# Design review of a minibinder against a DUF4439 domain-containing protein

The target was a DUF4439 domain-containing protein from Nocardioidaceae.

Target sequence: MTPREALQDALAAEHAALWVHGLLGAQTSRTTDPALAGLLDEAYAAHRERRDRLTELLVADGAEPVAALAAYDVPGDLGTAAGIERAALDLERGCAAVWATVVESTVGERRRLAVAVLTETAVRELDFRGTPEMFPGSSSTRTAEGPGQEP

Starting binder: MYEFLKAMTKENNLMQIYEVFVIKGKDLSEEDKKELKEDLEEIMKDVGEELKEAIKEYEKELKQ

In silico complex, binder last:
Amino acid sequence: MTPREALQDALAAEHAALWVHGLLGAQTSRTTDPALAGLLDEAYAAHRERRDRLTELLVADGAEPVAALAAYDVPGDLGTAAGIERAALDLERGCAAVWATVVESTVGERRRLAVAVLTETAVRELDFRGTPEMFPGSSSTRTAEGPGQEP
Amino acid sequence: MYEFLKAMTKENNLMQIYEVFVIKGKDLSEEDKKELKEDLEEIMKDVGEELKEAIKEYEKELKQ
């Protein structure tokens, strides 16, 4: 994967993350679940900064930044705080996978940005009450040996 | 306690990046691995100081 392709994939993922976190925030009661609402606000702001930074890097490289889709599908039960937390966790894990390809595909400033993003994402996963995936990719293959595992 | 968990989470994540891309990575050149290792070592110093501060604050809480 070229450096430009990796940055464009990351931008596409960040467009989705902004839309999804905006939806999750709208579904979260600030009276009933103020801590969760705050975490979603912080995540939204972080993804906005990433989108803006990626856009700047792509424009500086002479590329046209990929556009966001009009809407995105969000699986799960968004009527409960637990469902919202799960959706946020799954989103953050998906973003981590894309940013890991940026570490692999870039050097210098862009690679350092990707490392910082991965570290921030690990902390955000902790905040959403997930067990951090300390070993990227290990959980994606866990069902090959043990059918029917549920957390 | 949260600050301790946060600092440890950062350190563990950086070790995972090192293992995946520097140790096990087959797609990076030796020069790219060296550069990434140096970048990770620099970041680990900052996280290490953060962890030291978190430990001091946790020990202070236990003695209250």

All structures and binding effects below, however plausible, were computed rather than measured.

## Round 1: Y to Q at position 2, K to N at position 10

In the binder's first helix, Y2 hydrogen-bonded to target D127, and K10 rested against target T119 and V123. Set against the starting template, the variant was predicted to bind far worse. It could not be placed reliably on the target. The shorter side chains may have lacked reach, but neither could be blamed alone.

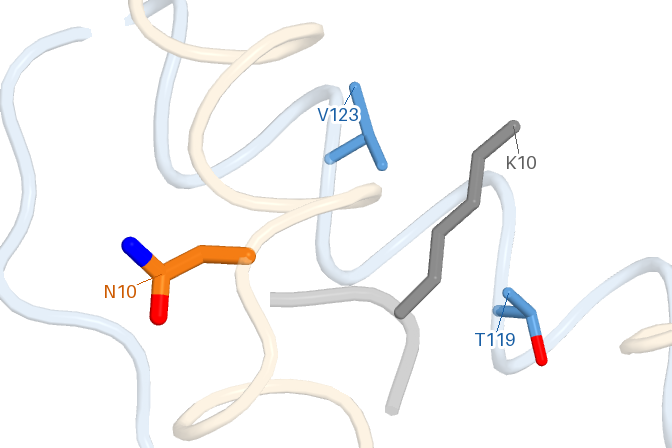
K to N at position 10, overlaid on the template's pose, with the old side chain gray, the new one orange, and target T119 and V123 blue. These views use one predicted model apiece and draw its polar contacts as dashes; the description keeps to bonds found in a majority of the models.

## Round 2: N to M at position 13, D to K at position 27

First-helix N13 hydrogen-bonded to target T119 and touched A122, while D27, in the binder's loop, sat near the similarly negative target E104. Together, the replacements pushed predicted binding sharply upward, and the variant became the template.

M13 lay against target L118, T119 and A122, and K27 formed a salt bridge with target E104. Binder L14 and E35 also gained contacts with target T119 and R111, respectively. Both added nonpolar packing and the switch from repulsion to attraction plausibly helped, in unknown shares.

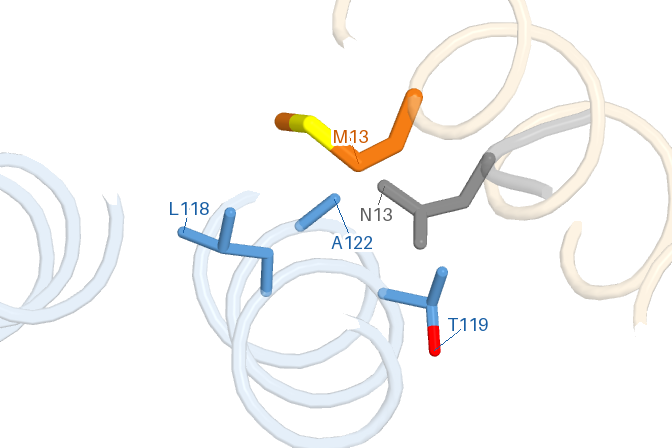
N to M at position 13, beside target L118, T119 and A122.

## Round 3: F to V at position 4, E to M at position 11

Neither first-helix residue consistently touched the target. With both replaced, recognition was expected to improve, and both entered the template. V4 and M11 also stayed off the target, so the contacts did not explain the gain.

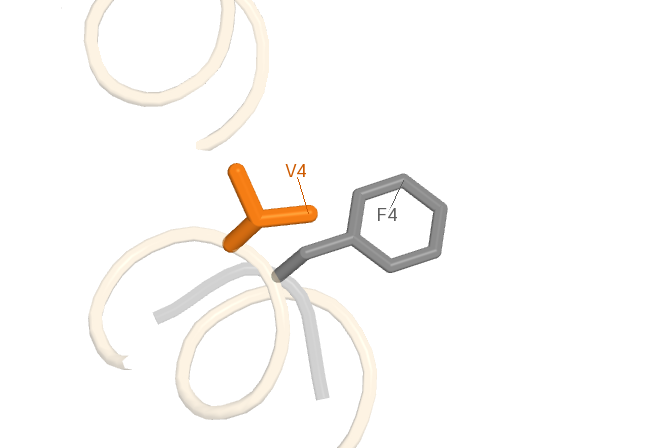
F to V at position 4, with no target residue near enough to draw.

## Round 4: M to L at position 13, L to E at position 36

Binder M13 touched target L118, T119 and A122, and second-helix L36 touched target V103 and R111. Introduced together, the replacements lowered predicted affinity and were dropped.

The binder shifted. L13 lost target A122, and E36 gained a salt bridge to target R111 but lost V103. Binder I17 and F21 also lost target L118 and A100, respectively. The new charge pair apparently could not offset the lost packing.

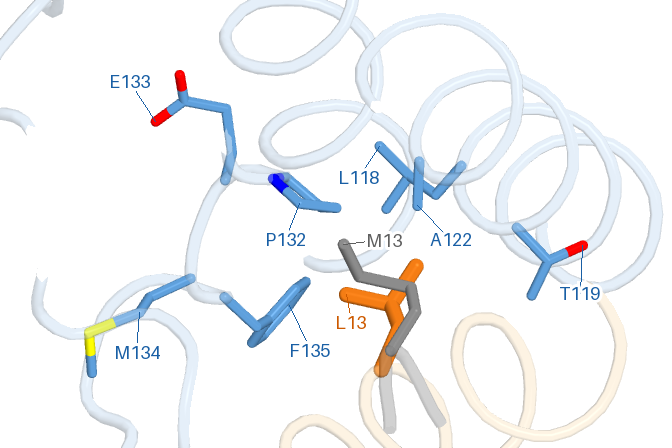
M to L at position 13, with target residues including L118, T119 and A122.

## Round 5: T to M at position 9, E to I at position 19

In the first helix, T9 touched target A122 and V123, while E19 had no regular partner. This pair hurt predicted binding, so the template stood.

M9 kept target A122 but exchanged V123 for L126, which binder L5 no longer touched. The longer side chain may have displaced its neighbour, though I19 could also have contributed.

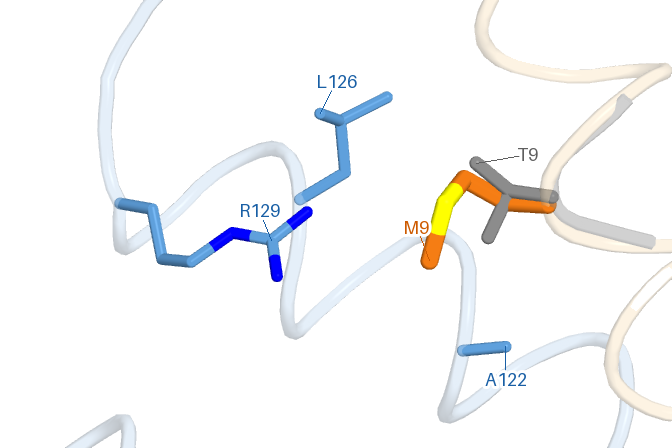
T to M at position 9, with the old binder overlaid on the new pose near target A122, L126 and R129.

## Round 6: K to Y at position 27

Loop residue K27 lay against target E104 and formed a salt bridge with it. Relative to the template, the variant was predicted to bind worse and was set aside.

Y27 only grazed E104, and binder T9, K10 and L40 each lost some packing. This lone replacement suggested that the positive charge mattered, since neutral tyrosine cannot form an ion pair with glutamate.

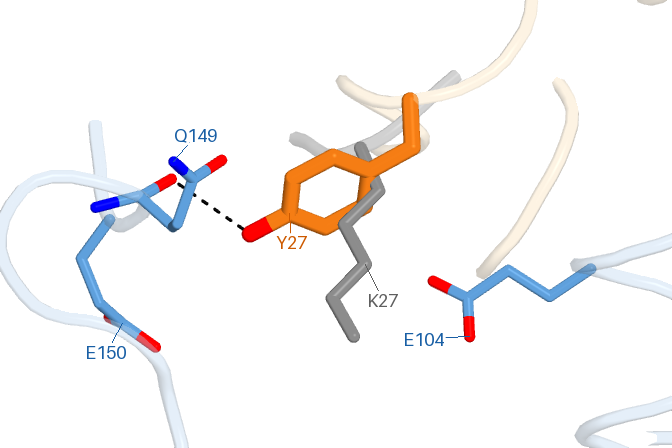
K to Y at position 27, with target E104, Q149 and E150.

## Round 7: E to K at position 31

Second-helix E31 made no lasting contact with the target. Compared with the template, the variant had about the same predicted binding and was not adopted. K31 found no partner either, which probably explained why reversing the charge mattered so little.

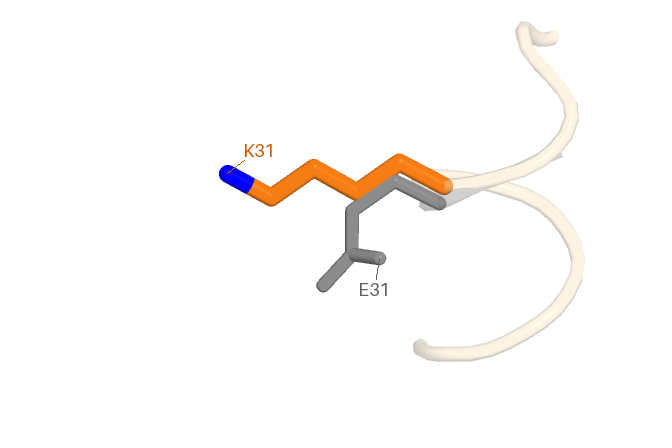
E to K at position 31, with no target residue within drawing range.

## Round 8: M to Y at position 13, D to Y at position 32

Binder M13 covered target L118, T119 and A122, and the backbone of second-helix D32 hydrogen-bonded to target R111. The tyrosines pushed computed binding downward and were not kept.

Y13 lost target T119 but reached A96 and hydrogen-bonded to E125. Y32 touched target E104, V107 and R111 and hydrogen-bonded to the backbone of V103. Meanwhile, binder K27 lost E104 altogether. The rings may have won their contacts at the expense of a more useful salt bridge.

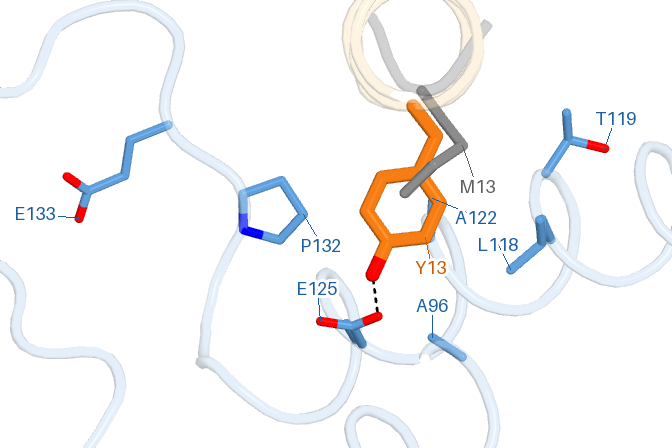
M to Y at position 13, with target residues including A96, L118, A122 and E125.

## Round 9: I to L at position 17, E to P at position 19

First-helix I17 touched target L118, while E19 stayed off the target. With these replacements, recognition was expected to deteriorate greatly, and the template remained.

L17 touched target V115 and L118, but the binder moved, separating its F21 from target A100 and its K27 from target E104. P19 gained no partner. Proline lacks the backbone NH needed for helical hydrogen bonding, so a distorted helix was a likely cause, though not an isolated one.

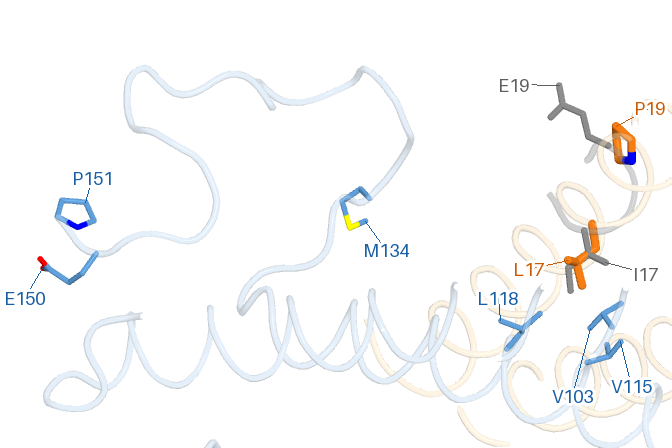
I to L at position 17 and E to P at position 19, with target residues including V103, V115 and L118.

## Round 10: I to E at position 17, E to K at position 19

Binder I17 again started against target L118, with E19 uninvolved. The new pair gave a severely compromised predicted affinity and was discarded. No dependable bound arrangement emerged. Burying a carboxylate against leucine would be costly, although the charge reversal at position 19 may also have mattered.

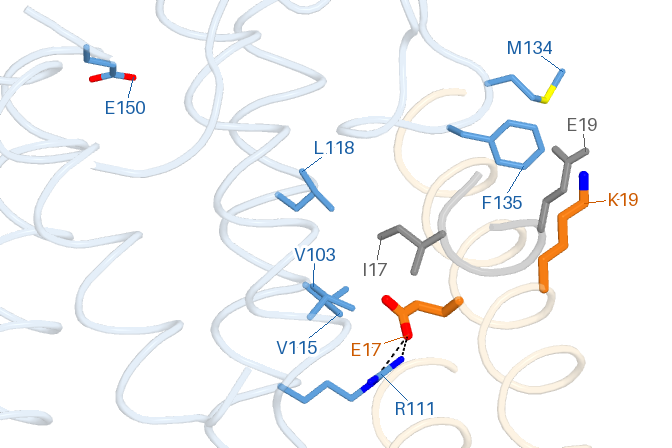
I to E at position 17 and E to K at position 19, with target residues including V103, R111, V115 and L118.

## Round 11: V to R at position 20

First-helix V20 had no persistent target partner. This replacement left predicted binding essentially unchanged and was not carried forward. R20 just brushed target A100, and binder I17 picked up target V115. The position probably lay far enough toward the rim to tolerate a long, charged side chain.

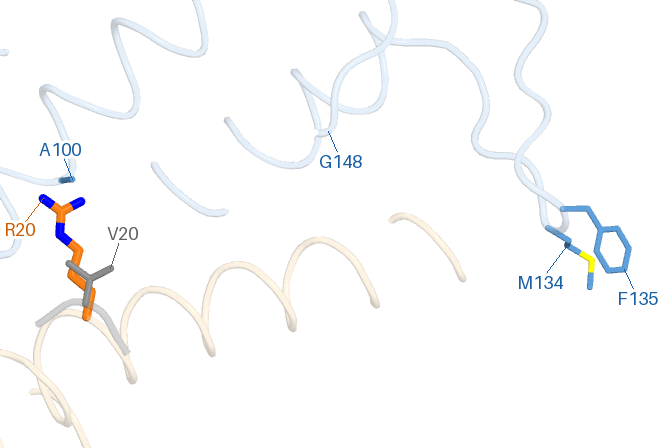
V to R at position 20, with target A100, M134, F135 and G148.

## Round 12: Y to R at position 2, L to D at position 36

Binder Y2 hydrogen-bonded to target D127, and binder L36 leaned on target V103 and R111. Relative to the template, which was retained, the variant was predicted to bind far worse.

R2 formed a salt bridge with target D127. D36 formed another with target R111 and hydrogen-bonded to the backbone of G108, but lost V103. The binder shifted, losing its hold on target A100 and its salt bridge to E104. As in round 4, an acid at position 36 accompanied a displaced binder, suggesting that leucine helped seat it.

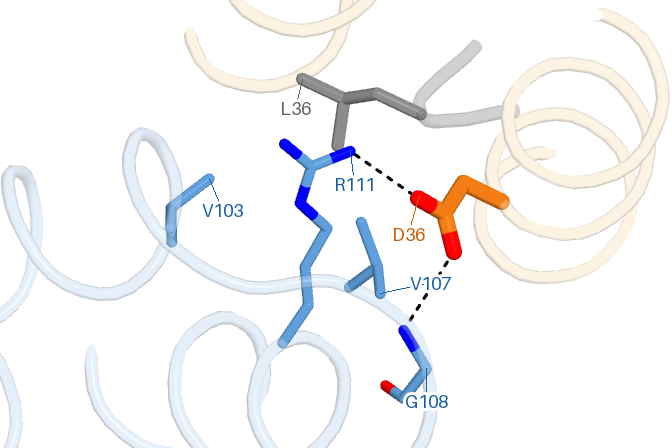
L to D at position 36, with target V103, V107, G108 and R111.

## Round 13: K to F at position 6, M to F at position 13

First-helix K6 touched target V123, and binder M13 touched target L118, T119 and A122. Set against the template, the variant showed far inferior predicted binding and was dropped.

F6 added target L126, but F13 lost target T119, and binder Y2 and T9 lost target D127 and V123, respectively. One or both rigid rings may have kept the helix from settling closely.

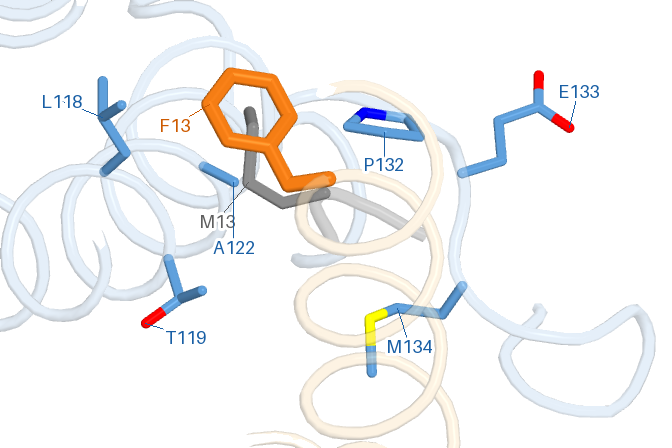
M to F at position 13, with target residues including L118, T119 and A122.

## Round 14: I to R at position 43

Second-helix I43 rested against target V115. The replacement pushed predicted binding upward and joined the template.

R43 kept target V115, added A116 and hydrogen-bonded to the backbone of R112, despite that residue's nearby positive charge. Binder D32 gained a salt bridge to target R111, while binder T9, L36 and L40 lost some packing. Arginine probably suited the site because its long stem could cover nonpolar residues while its tip reached a backbone carbonyl.

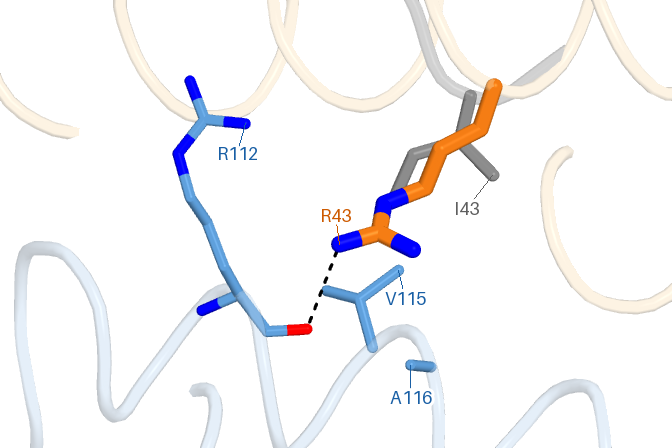
I to R at position 43, with target R112, V115 and A116.

## Round 15: M to Q at position 13, F to T at position 21

Binder M13 now touched target L118 and A122, and first-helix F21 spanned target A100, V103 and E104. Once both were replaced, recognition was expected to fall steeply, so neither replacement was kept.

Q13 retained methionine's partners, but T21 only skimmed target V103 and E104. Binder D32 and D39 lost their salt bridges to target R111 and R112, although binder E35 paired with R112. Removing the ring probably left a gap, and polar glutamine may have added to the cost.

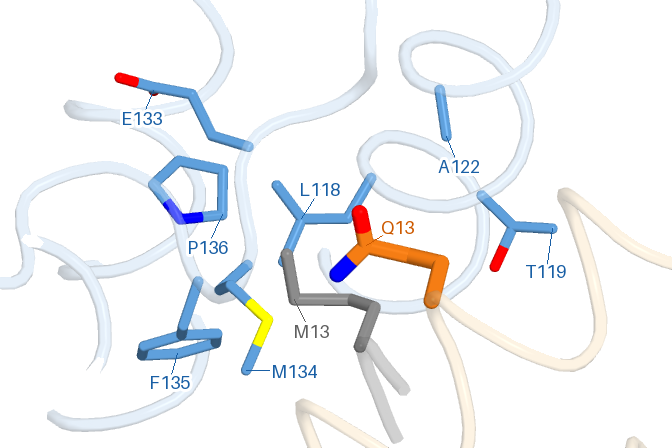
M to Q at position 13, with target residues including L118, T119 and A122.

## Round 16: E to M at position 42, R to Y at position 43

In the second helix, E42 scarcely reached target R112, while R43 engaged target R112, V115 and A116. Introduced into the binder, the pair gave a reduced modelled affinity, and the template held.

M42 had no stable partner. Y43 kept the backbone hydrogen bond and the packing, and binder L36 and L40 regained contacts, but binder D32 lost its salt bridge to target R111. That loss may have outweighed the recovered packing.

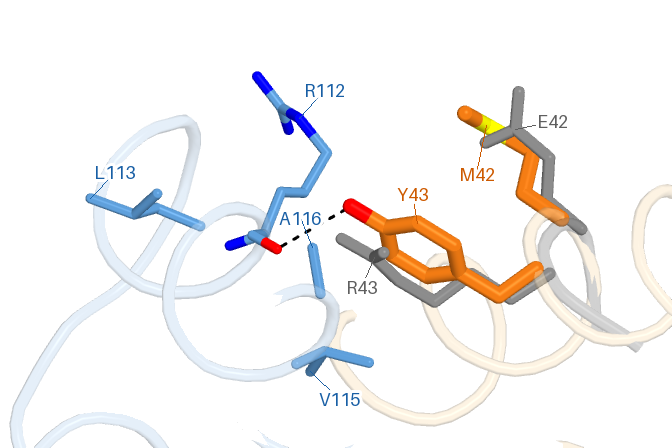
R to Y at position 43 and E to M at position 42, with the old binder overlaid on the new pose near target R112, L113, V115 and A116.

## Round 17: K to F at position 10, D to Q at position 32

Binder K10 touched target V123, and binder D32 formed a salt bridge with target R111. Relative to the template, the variant was predicted to bind far worse and was rejected. Its placement was too uncertain to read contacts from. Losing the acid, adding a bulky ring, or both could have been responsible.

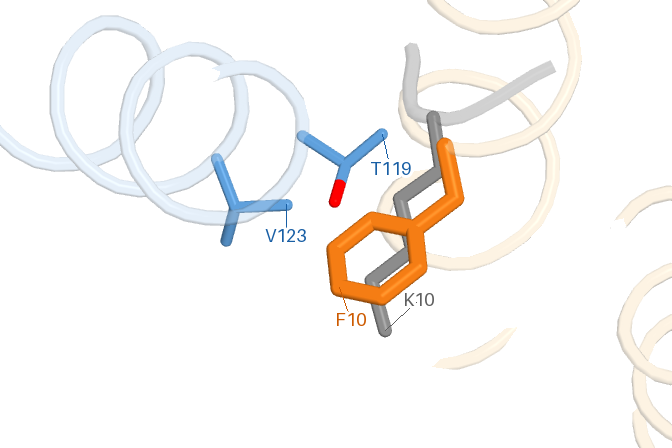
K to F at position 10, with target T119 and V123.

## The final design and what the predictions favored

The best design was the round 14 template, which carried V4, M11, M13, K27 and R43. It was predicted to bind far better than the start, with a confidently modelled interface.

Final binder: MYEVLKAMTKMNMLMQIYEVFVIKGKKLSEEDKKELKEDLEERMKDVGEELKEAIKEYEKELKQ

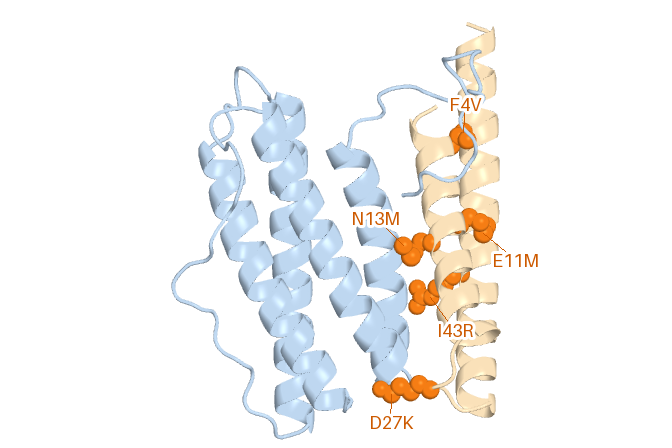
The final complex, with the target pale blue, the binder pale orange, and side chains that differ from the start as orange spheres.

The predictions favored a nonpolar centre on the binder's first helix: flexible M13 against target L118 and A122, I17 against target V115 and L118, and aromatic F21 across target A100, V103 and E104. Nearer the binder's N terminus, they favored keeping Y2 for its hydrogen bond to target D127, small T9 by target A122, and K6 and K10 along target V123. These preferences were all inferred from paired replacements.

Single replacements supported two positive residues on the binder. K27 suited target E104, although the final model showed contact without the salt bridge, and R43 reached the backbone of target R112. The final model also paired binder acids D32 and D39 with target R111 and R112, while position 36 appeared better left as leucine. Positions 20 and 31 each tolerated the positive residue tried, and the joint benefit of V4 and M11 remained unexplained.

The predictions disfavored variants with acids at binder positions 17 or 36, aromatic rings at 13, a small residue at 21, or proline within the first helix. New salt bridges did not rescue variants that shifted the binder and loosened its nonpolar packing.